Minibinder design against a Tir chaperone family protein

An exposed leucine sits on a helix of the target, a Tir chaperone family protein from Pseudomonadota, with hydrophobic side chains, a glutamate and glutamines around it. An 88-residue minibinder lays a beta sheet across this helix. All structures and binding outcomes here are computed predictions, and none has been measured experimentally.

Target sequence: MNTLQARISMELFLVQRGYANPGDSLFDGAGQATFRSSSGVECLLWIPEGQTCLYFYAPVLELTYVGDATLLAEALALNLNPTLTQGGTLALNPANGHLLLRHALDMEIDADGLERQMEAFLSSAGQLRERFQRAQQAPVADPTQRPIPPFNTRLQQRQFR

Starting binder sequence: EKLSIEKVKVSKDSDYTFEKSSSPSMARATLKKDGKPVADIGYARLNNGSLYLIIYDLKTYTKNSYTFPIDPEGKIKAIFKEIVKAFL

Folding the sequences together gives this model.
Amino acid sequence: MNTLQARISMELFLVQRGYANPGDSLFDGAGQATFRSSSGVECLLWIPEGQTCLYFYAPVLELTYVGDATLLAEALALNLNPTLTQGGTLALNPANGHLLLRHALDMEIDADGLERQMEAFLSSAGQLRERFQRAQQAPVADPTQRPIPPFNTRLQQRQFR
Amino acid sequence: EKLSIEKVKVSKDSDYTFEKSSSPSMARATLKKDGKPVADIGYARLNNGSLYLIIYDLKTYTKNSYTFPIDPEGKIKAIFKEIVKAFL
């Protein structure tokens, strides 16, 4: 499948499922498209010219100052479990502090495969969003139970020196 | 193995290939003239029962989209044939 065929298939998917309106210009000049997920957050699709991959991004949590290190450590740990991420990767967007799910997909895929991968991505992102939102809202049940330590202050000091 | 490709002859020198989805509500096709792609076409059946159709003309680099309020079976193939004829 080439980039144009991928854009057609993604537009059909998004319009059919109500994520985009019929007739709207979906992809910009950089091959990027945004839509609102079922959880109400803005997701990004990127189909760059001259590459063999396409990319999906979905935010799963907006991080705050308090408790962020525990949630980031959990995200890193979850990246070792491909059944929960379904081939995606949890990452921090440094520009806005959002924790996001990223998936890269080889364009050597048919239309049915692309549809299944988009559905799996949105499902995984939704489940991870629920998981992290619950974890962020949970009270600290045991003050002696150390969360996974915040990023080591010694490492931070070494990086700034 | 297993692109479900359906070749439909439109005229003596024009064919299109149809990539069937396992979903009954979506399909893509590439129109070729003398073995060269001249258009990419896709359609989807919307939840309200209408048909959404995308045509990308590879000669002019233009995209057109259409929404049809009714999608009776059999009319989709006739619509594709009429659209394919427009590229001849």

The leucine is target L12, and in the starting model binder M26, A44, Y52 and I54 all rest against it. Binder Y52 and K63 make polar contacts with target E11, while binder D40 and Y56 lie against target L4. Each variant makes one substitution in the reference, meaning the best design so far, and is compared with it.

For the R45G variant, the predicted strength of binding stays about the same. Binder position 45, on strand 4, hydrogen bonds to target Q16 through its backbone, and glycine keeps that bond, so the arginine side chain appears dispensable. Elsewhere, binder L3 comes to touch target D110 and binder M26 reaches target S9, with no clear benefit. The starting design remains the reference.

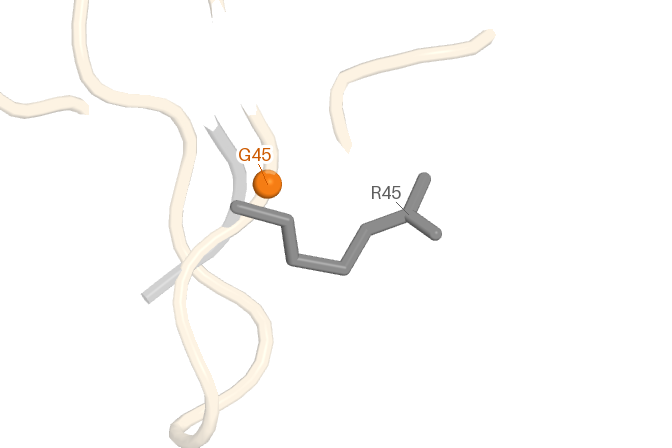
R45G, with no target residue near enough to draw; close-ups show the old side chain in gray, the new one in orange and target residues in blue. Dashes in these pictures mark polar contacts in a single prediction; the text follows the consensus of the predictions, so the two can differ.

Looking at N47V, the predicted effect on binding is neutral. This binder loop position only grazes target Q16, whether it holds polar asparagine or hydrophobic valine, which probably explains its tolerance. New contacts from binder D40 to target Q5 and from binder A44 to target Q16 bring no evident gain, and N47 stays.

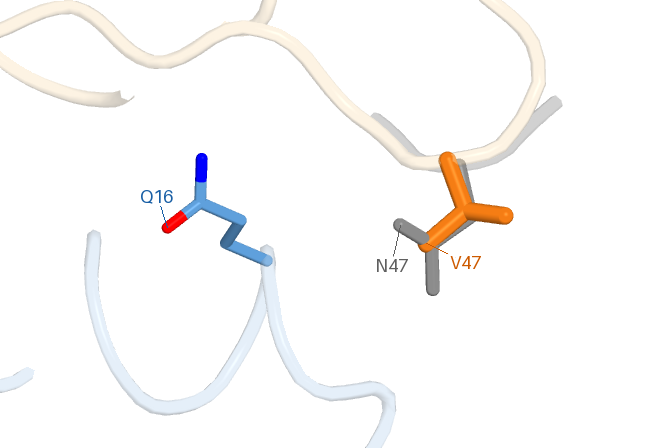
N47V beside target Q16.

Under Y52V, the computed affinity falls sharply. Binder Y52, on strand 5, lies against target L12, V15 and P22 and hydrogen bonds to target E11 and the backbone of G23. With valine, the binder has no reliably modelled placement, so its new contacts are unknown. Valine is hydrophobic but short and has no hydroxyl, so it presumably can neither span the patch nor make the polar links. Y52 is kept.

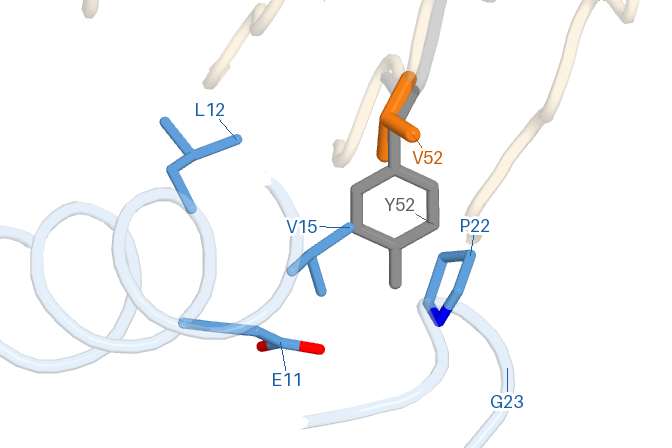
Y52V with target E11, L12, V15, P22 and G23.

With Y52K, the binder is predicted to perform far below the reference, again without a trustworthy model of the complex. Lysine is long and could in principle pair with target E11, but its flexible chain is likely a poor replacement for a flat ring against target L12, V15 and P22. The reference is unchanged.

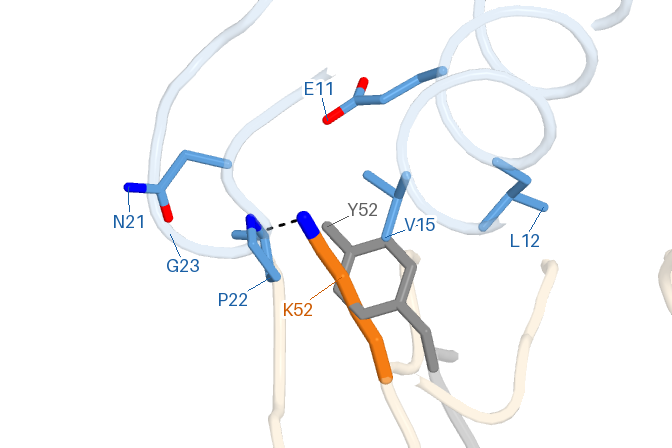
Y52K with target E11, L12, V15, N21, P22 and G23.

Following L3F, the binder is expected to bind about as strongly as before. Neither leucine nor phenylalanine at this strand 1 position holds a consistent contact with the target, so the added ring seems to have nothing to engage. The substitution is not carried forward.

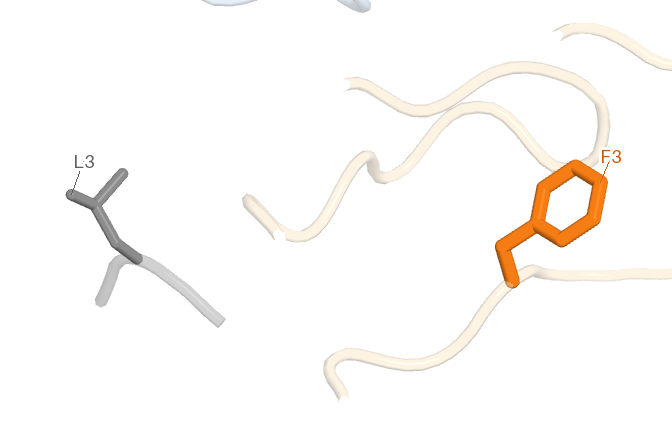
L3F, with the old binder overlaid on the new pose and no target residue near enough to draw.

For the A44L variant, the predicted strength of binding drops steeply. Binder A44, on strand 4, sets its methyl group against target L12, and the leucine variant yields no dependable bound structure. Although leucine suits a hydrophobic partner chemically, the likely problem is space: a larger side chain would hold the sheet away from the helix. A44 stays.

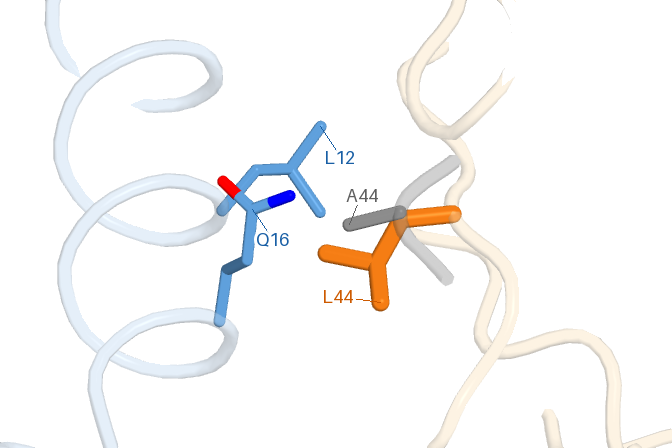
A44L with target L12 and Q16.

Looking at Y43M, the computed verdict on binding is neutral. Both side chains only brush target L12. Neighbors on a strand point in opposite directions, so binder position 43 probably faces away from the interface that A44 meets, which would explain why it accepts the change. The reference keeps Y43.

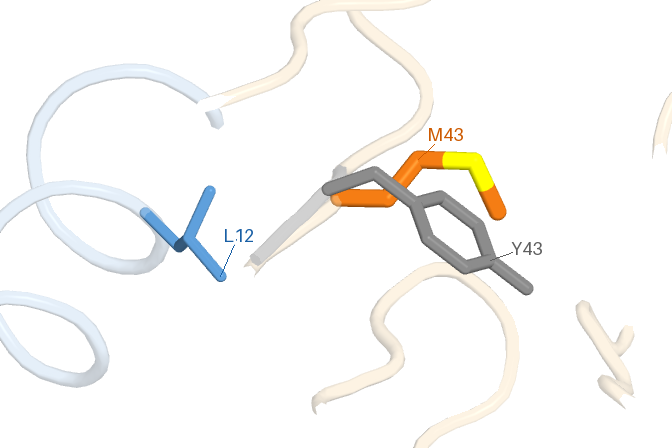
Y43M near target L12.

Under E19R, the modelled affinity moves downward. This charge reversal on binder strand 2 has no lasting target contact before or after. Elsewhere, binder D40 loses its contact with target L4, but the contacts do not show how the substitution causes the decline. E19 is retained.

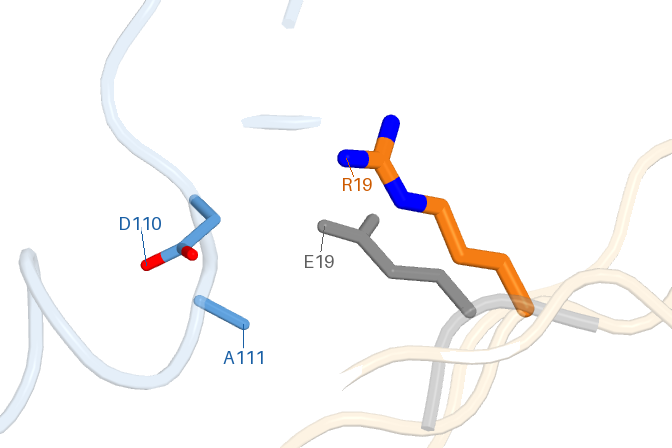
E19R with target D110 and A111.

With S21Q, the binder far outperforms the reference in the prediction. Neither serine nor the longer glutamine at this strand 2 position makes a stable target contact in these models. Binder E1 now hydrogen bonds to the backbone of target A111 and lies against target D110 despite their like charges, while binder R28 loses its hydrogen bond to target S9. The binder may be settling differently, but these mixed changes do not account for so large a gain. The S21Q variant becomes the reference.

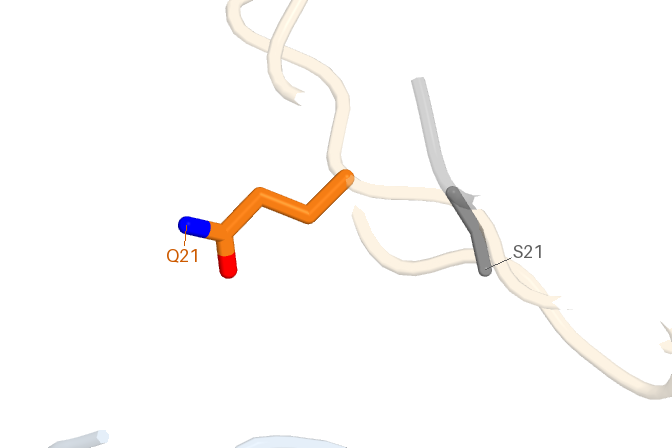
S21Q, with the old binder overlaid on the new pose and no target residue near enough to draw.

Following Y52V, now made alongside Q21, the binder is predicted to bind far more weakly. Once more, no credible complex emerges without the tyrosine's packing on target L12, V15 and P22 and its bonds to target E11 and G23. The gain from Q21 evidently cannot cover that loss, and Y52 stays.

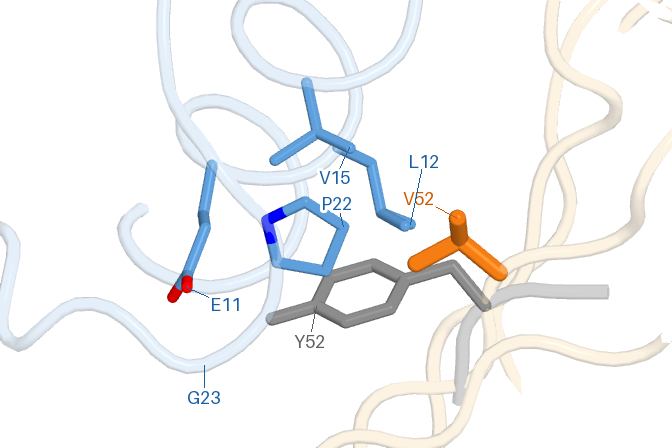
Y52V in the Q21 background, with target E11, L12, V15, P22 and G23.

For the R28I variant, the predicted strength of binding grows. In the reference, binder R28 on strand 3 touches only target M1, whereas isoleucine rests against target Q5 and S9 on the helix. A compact, branched side chain suits a strand and may fit this close approach better than a long, charged one. Binder Q21 now hydrogen bonds to the backbone of target A111, which binder E1 releases, and binder S23 touches target D112 and bonds to target E115. Part of the gain may come from these shifts. R28I joins S21Q in the reference.

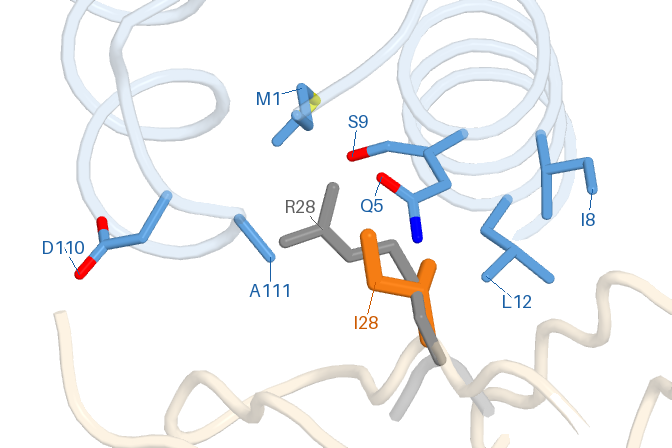
R28I with target M1, Q5, I8, S9, L12, D110 and A111.

Looking at I54K, the predicted effect on binding is strongly unfavorable. Binder I54, on strand 5, nestles against target I8, E11 and L12. Lysine forms a salt bridge with E11 but gives up I8 and L12, and binder K63 loses its own bridge to E11. The variant thus seems to trade hydrophobic packing for an ion pair the binder already had. I54 is kept.

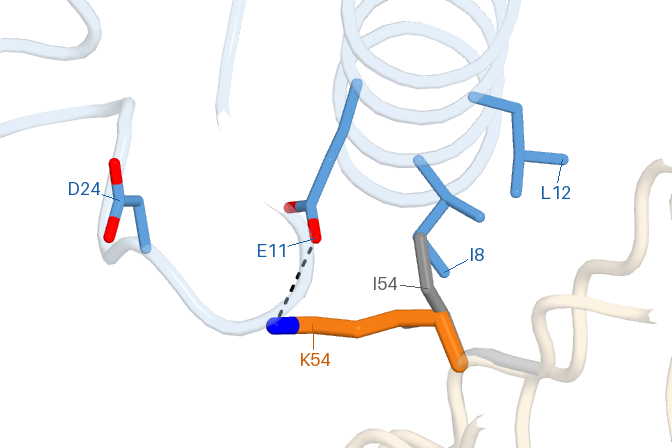
I54K with target I8, E11, L12 and D24.

Under Y52R, the computed affinity falls a long way. Arginine still touches target L12 and P22 and hydrogen bonds to the P22 backbone, but the tyrosine's contacts with target E11, V15 and G23 are gone. A new bond from binder N47 to the backbone of target Q16 does not compensate. Taken with valine and lysine, this suggests that the site favors an aromatic ring together with a well-placed hydroxyl. The reference keeps Y52.

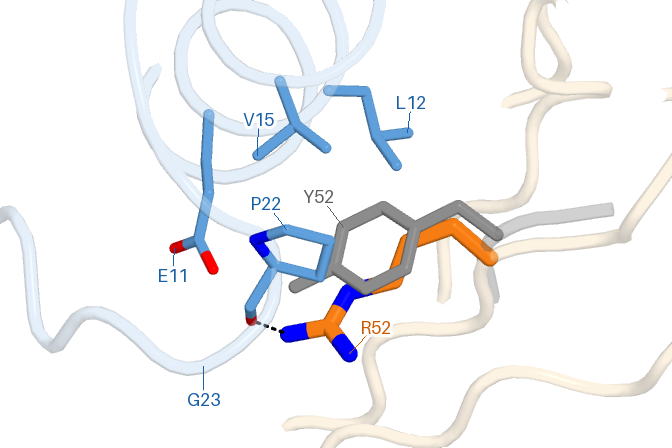
Y52R with target E11, L12, V15, P22 and G23.

With M26F, the binder is predicted to outperform the reference. Binder M26, on strand 3, lies against target S9, L12, F13 and E115; phenylalanine keeps S9, L12 and F13 and exchanges E115 for A111. A broad, rigid ring plausibly covers this largely hydrophobic patch better than flexible methionine. Binder S23 adds packing against target A111 and E115, and binder S25 against target Q16. The gain comes even though binder S25 and R45 lose their backbone bonds to Q16 and binder I28 leaves target S9. M26F is carried forward.

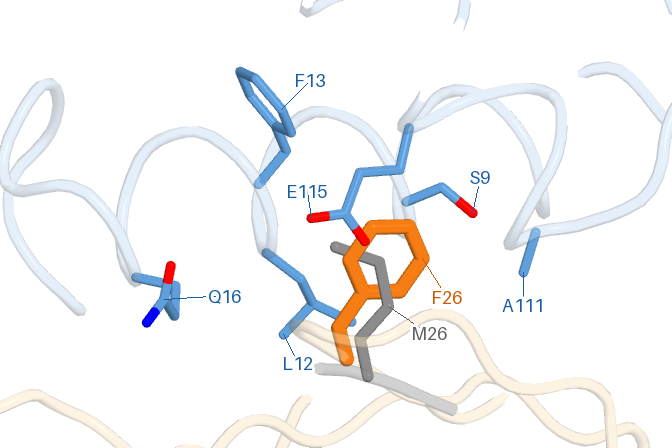
M26F with target S9, L12, F13, Q16, A111 and E115.

Following I54K, this time alongside F26, the binder is expected to bind more weakly, though the drop is smaller than before. Lysine again takes over the salt bridge to target E11 from binder K63 and abandons target I8 and L12. Binder A44 also loses L12, while binder L3 picks up target I109 and D110. Poorer coverage of the hydrophobic helix face is again the likely cause, and I54 stays.

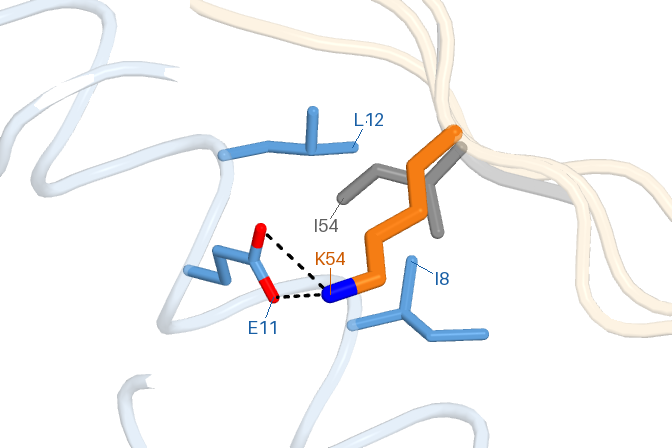
I54K in the F26 background, with target I8, E11 and L12.

The best design overall combines S21Q, R28I and M26F. It is predicted to bind far better than the starting binder, and its interface is modelled with confidence.

Final binder sequence: EKLSIEKVKVSKDSDYTFEKQSSPSFAIATLKKDGKPVADIGYARLNNGSLYLIIYDLKTYTKNSYTFPIDPEGKIKAIFKEIVKAFL

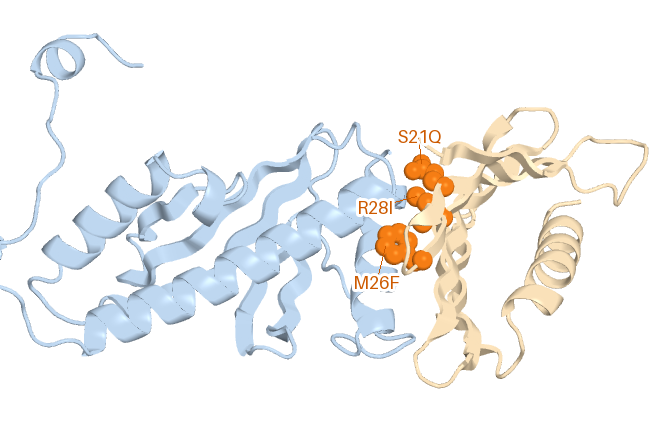
The whole final complex, with the target in pale blue, the binder in pale orange and the side chains that differ from the start as orange spheres.

The predictions favor a binder that closely surrounds target L12, with tyrosine at binder position 52, a small residue such as alanine at 44, a hydrophobic one such as isoleucine at 54, and phenylalanine at 26 reaching target F13. They prefer isoleucine to arginine at 28, beside target Q5, and glutamine to serine at 21, which in the final model bonds to the backbone of target A111. Binder S23, S25 and T30 add hydrogen bonds around this core and K63 pairs with target E11, though none of these was varied. Binder positions 3, 43, 45 and 47 tolerate the substitutions tried. The predictions argue against replacing Y52, adding bulk at 44, placing arginine at 19, or giving up packing at 54 for a salt bridge.